# Shaping a helical minibinder against a HigB family toxin

A histidine stands out on one face of the target, set among strands bearing valines and isoleucines, with charged side chains nearby. The target is a type II toxin-antitoxin system HigB family toxin from unclassified Caldilineaceae, or possibly one domain of it.

Target sequence: MDLINEPIIDRAKRKHADARDWLTNWCHEVRSSSWENPDAVRNLFPRASILPDNRVVFRVKGNRYRLIVHIDYRKGIVVAVFFGTHAEYDEFNAREA

Starting 65-residue minibinder: QSRSDRRLLRYLQEAFASYERLREERKKKKKKGGDDDEEEDYQLERAMQALKDLMPDMEKRIRSQ

Co-folded model of the target and the binder:
Amino acid sequence: MDLINEPIIDRAKRKHADARDWLTNWCHEVRSSSWENPDAVRNLFPRASILPDNRVVFRVKGNRYRLIVHIDYRKGIVVAVFFGTHAEYDEFNAREA
Amino acid sequence: QSRSDRRLLRYLQEAFASYERLREERKKKKKKGGDDDEEEDYQLERAMQALKDLMPDMEKRIRSQ
Repeated sequence: MDLINEPIIDRAKRKHADARDWLTNWCHEVRSSSWENPDAVRNLFPRASILPDNRVVFRVKGNRYRLIVHIDYRKGIVVAVFFGTHAEYDEFNAREA
Repeated sequence: QSRSDRRLLRYLQEAFASYERLREERKKKKKKGGDDDEEEDYQLERAMQALKDLMPDMEKRIRSQ
């Protein structure tokens, strides 16, 4: 997959040192993978939540952080949309509803 | 579906703006004789090109609704 909007990930790594290694591995898995459908995503990330409108929510460091992406499976792209604490995610998700 | 497509287009536009800012920051560093990372410049231009290719396709999808 092509990873788009990497600056969100880079900022998250700088702000949250405890998430850095997970995010580094996540970026590697994205670039090394060809996800054709949501099942392929859940094979690698079993706790990922599949949302409407081709959105996926990854759980980072248990319940501490959320990473939201938009996936276009046909074009093979992943767009980084949001990273934040669980509380920041709840606020973000309410506005996107 | 129209909402989903408009949401994706907004995300792509925001990503493009972020990459433009990074490109301007890279130009400033190079003018000052700072770090000249050719790999960073290559990845930046590749990401921006991918967005230039995607955004027209999204605009077409929205118009065809």

Every complex here is modelled, and every binding outcome is predicted from those models rather than measured. Each trial makes swaps in the template, the best design so far. The first template is the starting design, which the model cannot place reliably on the target.

## Trial 1

Q: Binder Arg7 and Ala15 lie in helix 1, with no established partners. What does R7Y/A15N do?

A: Predicted affinity is lower, and the template stays. The variant also lacks a reliable placement, so contacts cannot explain the loss.

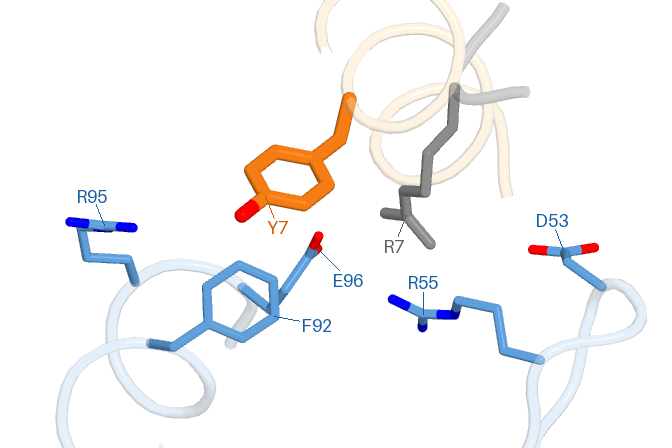
R7Y near target Asp53, Arg55 and Glu96, with the old side chain gray, the new one orange and target residues blue. The close-ups each come from a single predicted structure, whose polar contacts are dashed; the discussion ignores those that don't recur across predictions.

## Trial 2

Q: Binder Arg10 and Tyr11, in the same helix, have no known partners either. How does R10T/Y11R fare?

A: The variant is less likely to bind, by the model, and is dropped. Its position remains too uncertain to suggest why.

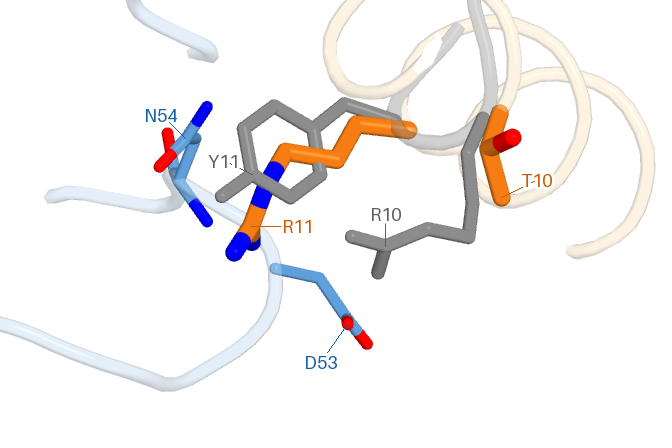
R10T/Y11R near target Asp53 and Asn54, with the old binder laid onto the new pose.

## Trial 3

Q: L8T/Y11H puts smaller, polar side chains at binder Leu8 and Tyr11, both still without defined contacts. What follows?

A: Predicted affinity is higher, and this becomes the template. A defined complex emerges: binder Thr8 rests against target His70, while binder His11 lies on Val81 and hydrogen bonds to Glu96. Histidine plausibly suits this boundary between nonpolar and acidic surface, though neither swap can be credited alone.

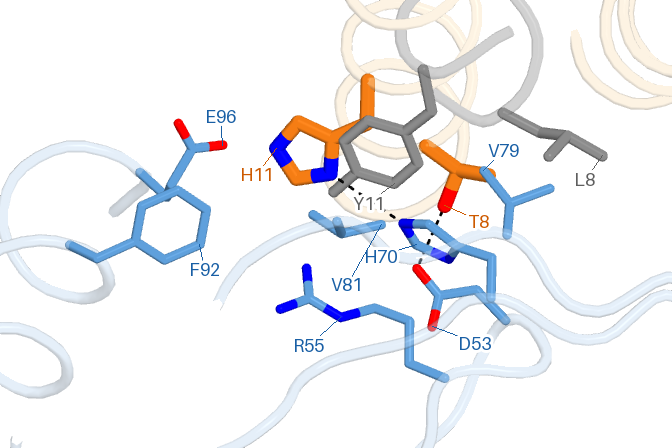
L8T/Y11H near target His70, Val81 and Glu96.

## Trial 4

Q: Binder Glu20 in helix 1 and Gln49 in helix 2 make no lasting contact with the target. Does E20M/Q49R matter?

A: The pair is predicted to be deleterious and is not kept. The binder's placement becomes uncertain again, which direct contacts do not explain.

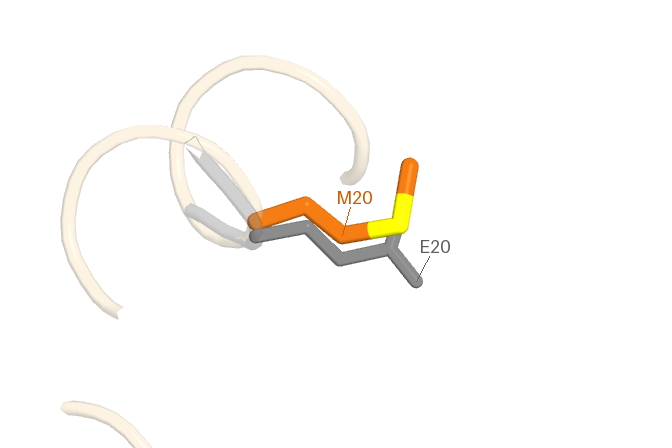
E20M, with no target residue close enough to draw.

## Trial 5

Q: Binder His11 meets target Val81 and Glu96, and binder Leu12 leans on Val79. What comes of H11A/L12A?

A: Predicted affinity is far lower, so the template stands. The model no longer settles on a complex. Alanine probably falls short of these partners and offers no side-chain hydrogen bond, but each swap's share is unknown.

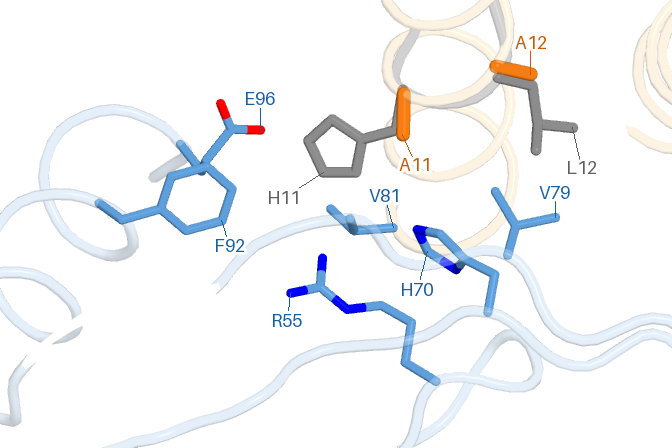
H11A/L12A laid onto the earlier design's pose, near target Val79, Val81 and Glu96.

## Trial 6

Q: What if L12F replaces binder Leu12, which sits against target Val79, with an aromatic residue?

A: The swap is predicted to be beneficial and joins the template. Binder Phe12 keeps Val79 and also reaches target His70. Its broad ring seems to span both strand residues where leucine does not.

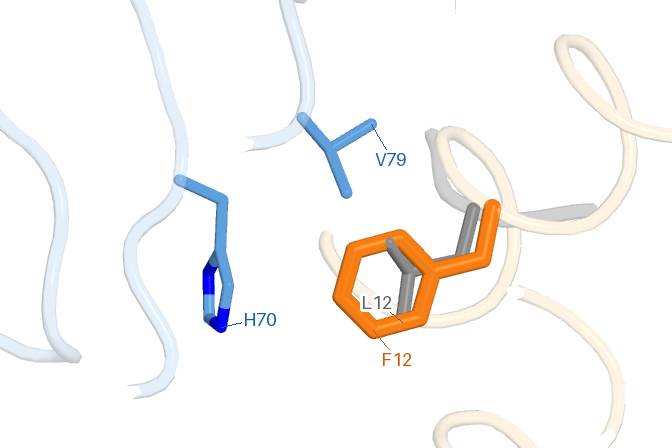
L12F beside target His70 and Val79.

## Trial 7

Q: Binder Ala15, a helical turn further along, touches target Asn5. How does the longer side chain of A15M fare?

A: By the model, the variant is far less likely to bind, and it is discarded. Met15 reaches target Asn5, Val79 and Val81, and binder Arg61 gains a salt bridge to Asp53. However, binder Tyr19 loses its packing against Ile4 and Asn5, and binder Leu51 leaves Val79. Methionine may wedge these other contacts apart.

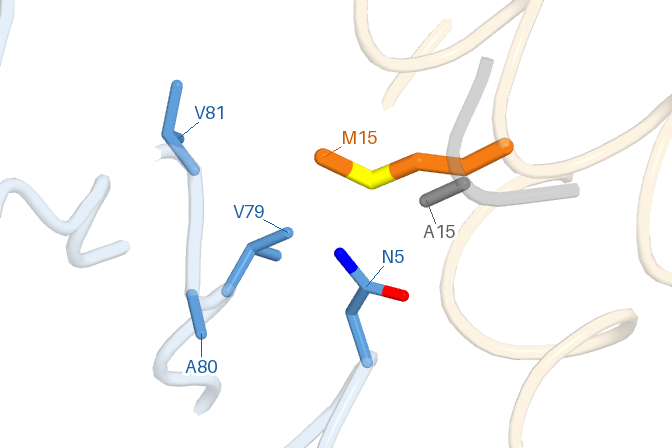
A15M near target Asn5, Val79, Ala80 and Val81.

## Trial 8

Q: In helix 2, binder Leu54 lies against target Asp72 and Ile77. What does L54I, a change of shape at equal size, do?

A: Predicted affinity is lower, and leucine stays. Ile54 keeps both partners and adds target Lys75, while binder Ser4 loses Asp53. Branching closer to the backbone may shift how the binder sits.

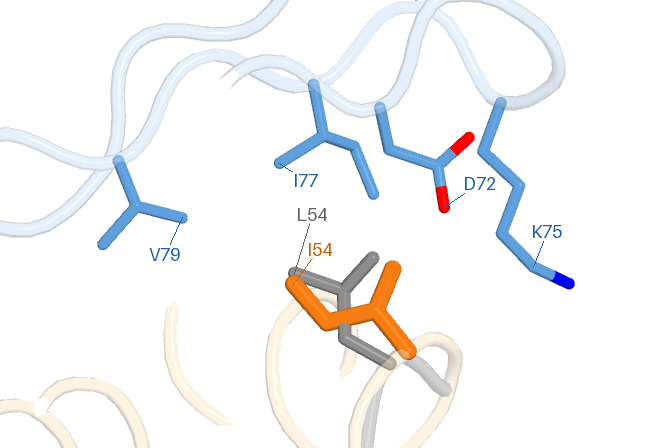
L54I near target Asp72, Lys75 and Ile77.

## Trial 9

Q: Binder His11 engages target Val81 and Glu96, while binder Leu22, later in helix 1, only grazes Pro7. What about H11Y/L22P?

A: The pair is predicted to be strongly deleterious and is dropped. No dependable complex remains. Tyrosine may fit histidine's place poorly, and proline may disrupt the helix; either could be responsible.

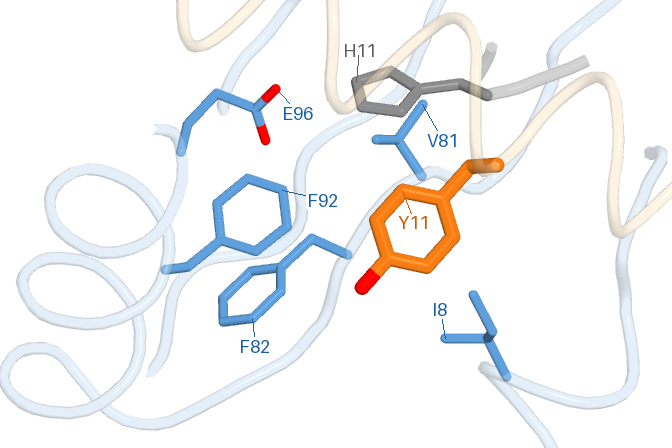
H11Y near target Val81, Phe92 and Glu96.

## Trial 10

Q: L54E introduces a charge where binder Leu54 meets target Asp72 and Ile77. What happens?

A: Binding is far less likely, by the model, and the template is unchanged. The binder loses its defined placement. A carboxylate would probably be repelled by Asp72 and be a poor partner for nonpolar Ile77.

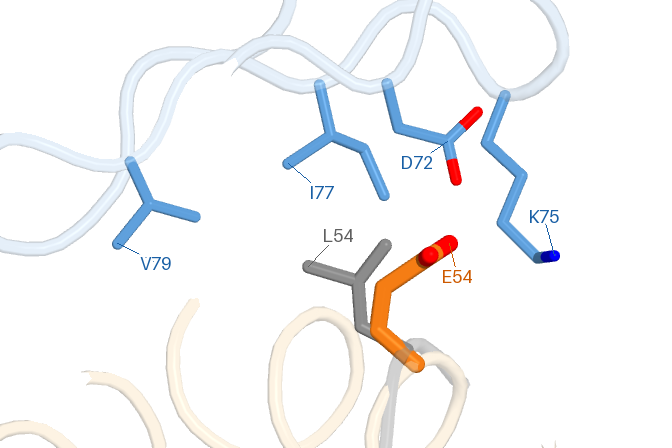
L54E laid onto the earlier design's pose, near target Asp72, Lys75 and Ile77.

## Trial 11

Q: L54M offers the same target residues, Asp72 and Ile77, a flexible nonpolar chain. How does it compare?

A: It has lower predicted affinity, so leucine again remains. Binder Met54 touches target Lys75 and Ile77 but no longer Asp72. Taken with isoleucine, this suggests that shape matters here as well as hydrophobicity.

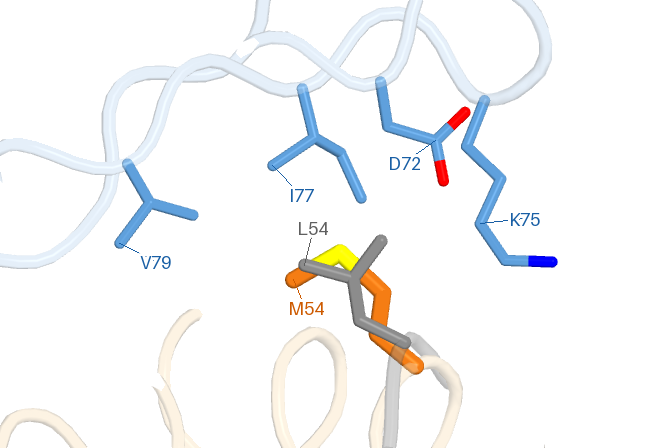
L54M near target Asp72, Lys75 and Ile77.

## Trial 12

Q: Binder Tyr19, in helix 1, covers target Ile4, Asn5 and Pro7 and hydrogen bonds to the Asn5 backbone. What does Y19Q do?

A: Predicted affinity falls sharply, and tyrosine is retained. Gln19 merely brushes Asn5 and Pro7, and the hydrogen bond disappears. Although polar, glutamine apparently lacks the reach and flat surface needed here.

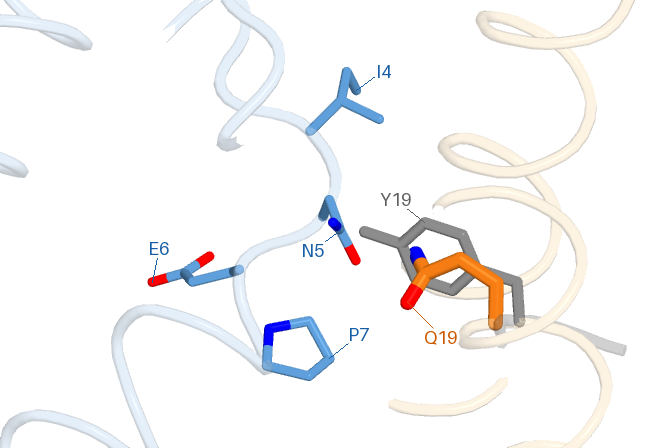
Y19Q near target Ile4, Asn5 and Pro7.

## Trial 13

Q: A15V puts a branched side chain where binder Ala15 touches target Asn5. Which way does the prediction move?

A: The design is more likely to bind, by the model, and becomes the template. Val15 keeps Asn5 and adds target Val79, while binder His11 gains a hydrogen bond to His70. Valine seems to fill space that alanine leaves empty, without the disturbance caused by the longer methionine.

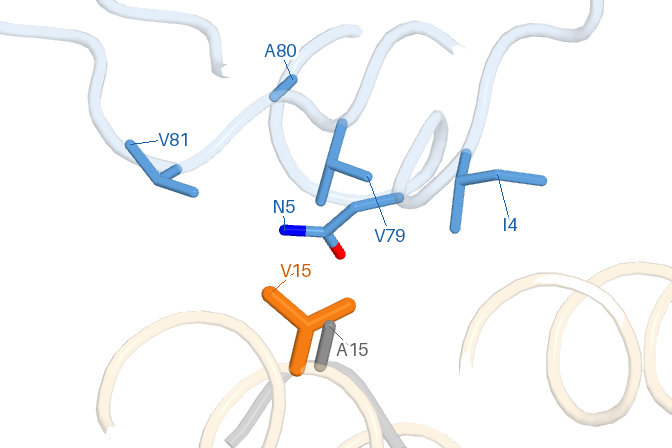
A15V near target Asn5, Val79 and Val81.

## Trial 14

Q: Binder Arg3, near the start of helix 1, has no regular partner on the target. What is the effect of R3K?

A: It is predicted to be neutral, and the template keeps arginine. Lys3 skims target Glu96 and Ala97, while binder Arg7 loses its salt bridge to Asp53. These changes may be minor or may cancel.

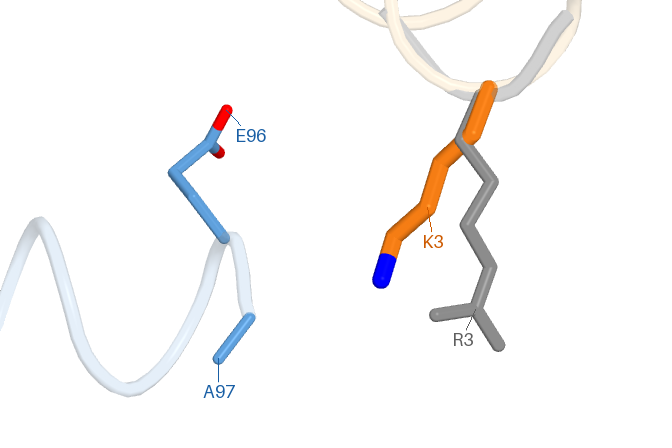
R3K near target Glu96 and Ala97.

## Trial 15

Q: In helix 2, binder Ala47 touches target Ile4, and binder Pro56 makes no sustained contact. What does A47I/P56A bring?

A: Predicted affinity is higher, and both swaps enter the template. Ile47 still meets Ile4 and Ala56 stays off the target, while binder Ala50 loses Ile4 and binder Leu51 loses Val79. Isoleucine may cover Ile4 more fully, or removing proline may steady the helix; the trial cannot separate these possibilities.

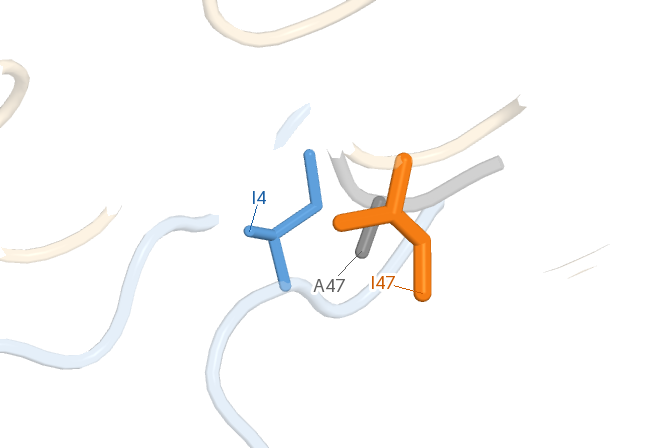
A47I beside target Ile4.

## Trial 16

Q: Binder Asp57, in helix 2, forms a salt bridge with target Lys75 but lies near the like-charged Asp72. What happens when D57Q removes its charge?

A: The swap is predicted to be strongly deleterious and is left out. Gln57 makes only glancing contact with both residues. Binder His11 also stops packing against His70, although binder Ser4 gains a hydrogen bond to Asp53. The attraction to Lys75 probably outweighs the repulsion from Asp72.

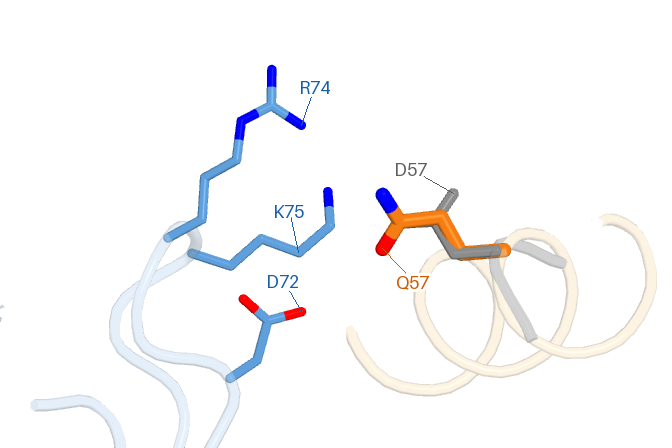
D57Q near target Asp72, Arg74 and Lys75.

## Trial 17

Q: Binder Ser2 and Glu25, toward opposite ends of helix 1, lack persistent target contacts. Does S2L/E25R change anything?

A: Predicted affinity is about the same, and the template stays. Neither new side chain engages the target, which may be why both are tolerated.

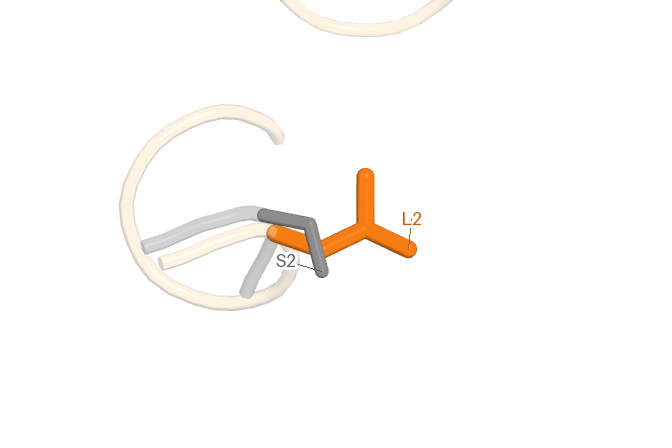
S2L, with no target residue near enough to show.

## Trial 18

Q: Binder Tyr19 now rests on target Asn5 and hydrogen bonds to its backbone. Y19F keeps the ring and removes the hydroxyl. What results?

A: The model makes binding far less likely, so tyrosine stays. The variant cannot be placed with confidence. Together with Y19Q, this suggests that the position needs a hydroxyl held out by a rigid ring to reach the target's backbone.

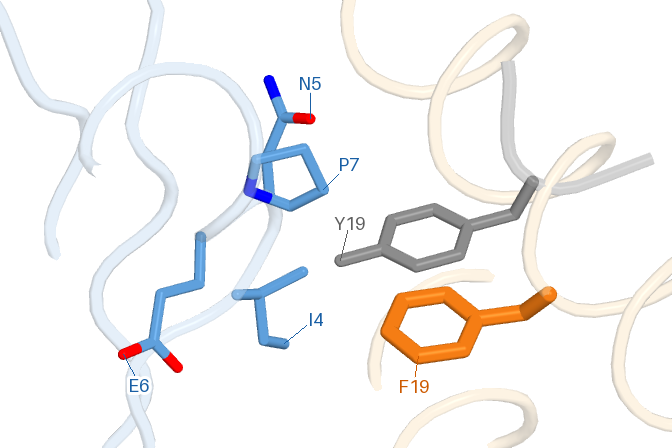
Y19F near target Ile4, Asn5 and Pro7.

## Trial 19

Q: Binder Arg7 forms a salt bridge with target Asp53, lies against Glu96 and sits near the positive Arg55. Binder Thr8 touches target His70. How does R7N/T8D fare?

A: Predicted affinity is much lower, and neither swap is kept. Asn7 touches Glu96 and hydrogen bonds to its backbone, Asp8 pairs with Arg55 and hydrogen bonds to His70, and binder Ser4 bonds to Asp53. But the Arg7 salt bridge is gone, binder Asp5 approaches the like-charged Asp53, binder His11 loses His70, and binder Val15 loses Val79. The new polar contacts seem to come at the expense of more valuable central ones.

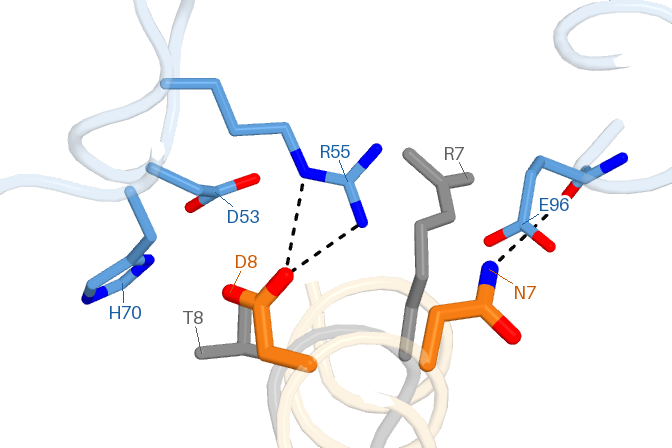
R7N/T8D near target Asp53, Arg55, His70 and Glu96.

## The resulting design

The best design is the template from trial 15, carrying L8T/Y11H/L12F/A15V/A47I/P56A. Its predicted affinity is far higher than the starting design's, and its interface is modelled with confidence.

Final sequence: QSRSDRRTLRHFQEVFASYERLREERKKKKKKGGDDDEEEDYQLERIMQALKDLMADMEKRIRSQ

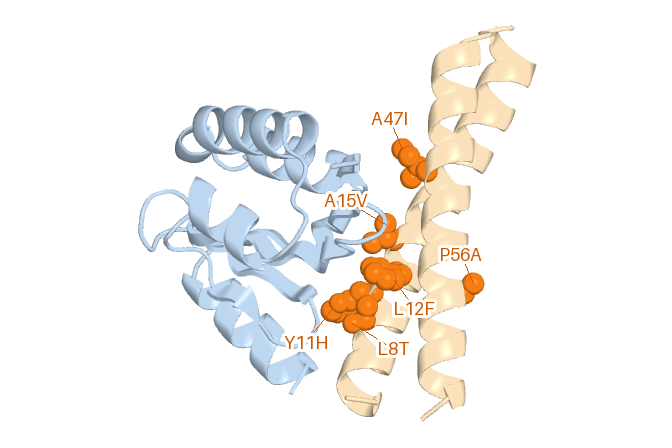
The whole final complex, with the target pale blue, the binder pale orange and side chains that differ from the start as orange spheres.

## What this target wants

On binder helix 1, the predictions favor a close fit around target His70, Val79 and Val81. Position 12 prefers an aromatic ring to leucine, and position 15 prefers compact valine to alanine or methionine. Position 19 calls for tyrosine, hydrogen bonded to the target's Asn5 backbone. Binder Thr8 touches His70, and binder His11 hydrogen bonds to His70 and Glu96, though neither is tested alone.

On helix 2, they favor leucine at 54, against target Asp72, Lys75 and Ile77, and a negative charge at 57 for Lys75. The binder's nonpolar Ile47 and Leu51 cover target Ile4. Binder Arg7, Arg10 and Arg46 form salt bridges with target Asp53, Glu96 and Asp2 respectively, although their individual worth is untested.

The predictions argue against a long side chain at binder position 15, losing the tyrosine hydroxyl at 19, an acid at 54, neutralizing 57, and trimming 11 and 12 together to alanine. They favor added contacts chiefly when these central ones stay in place.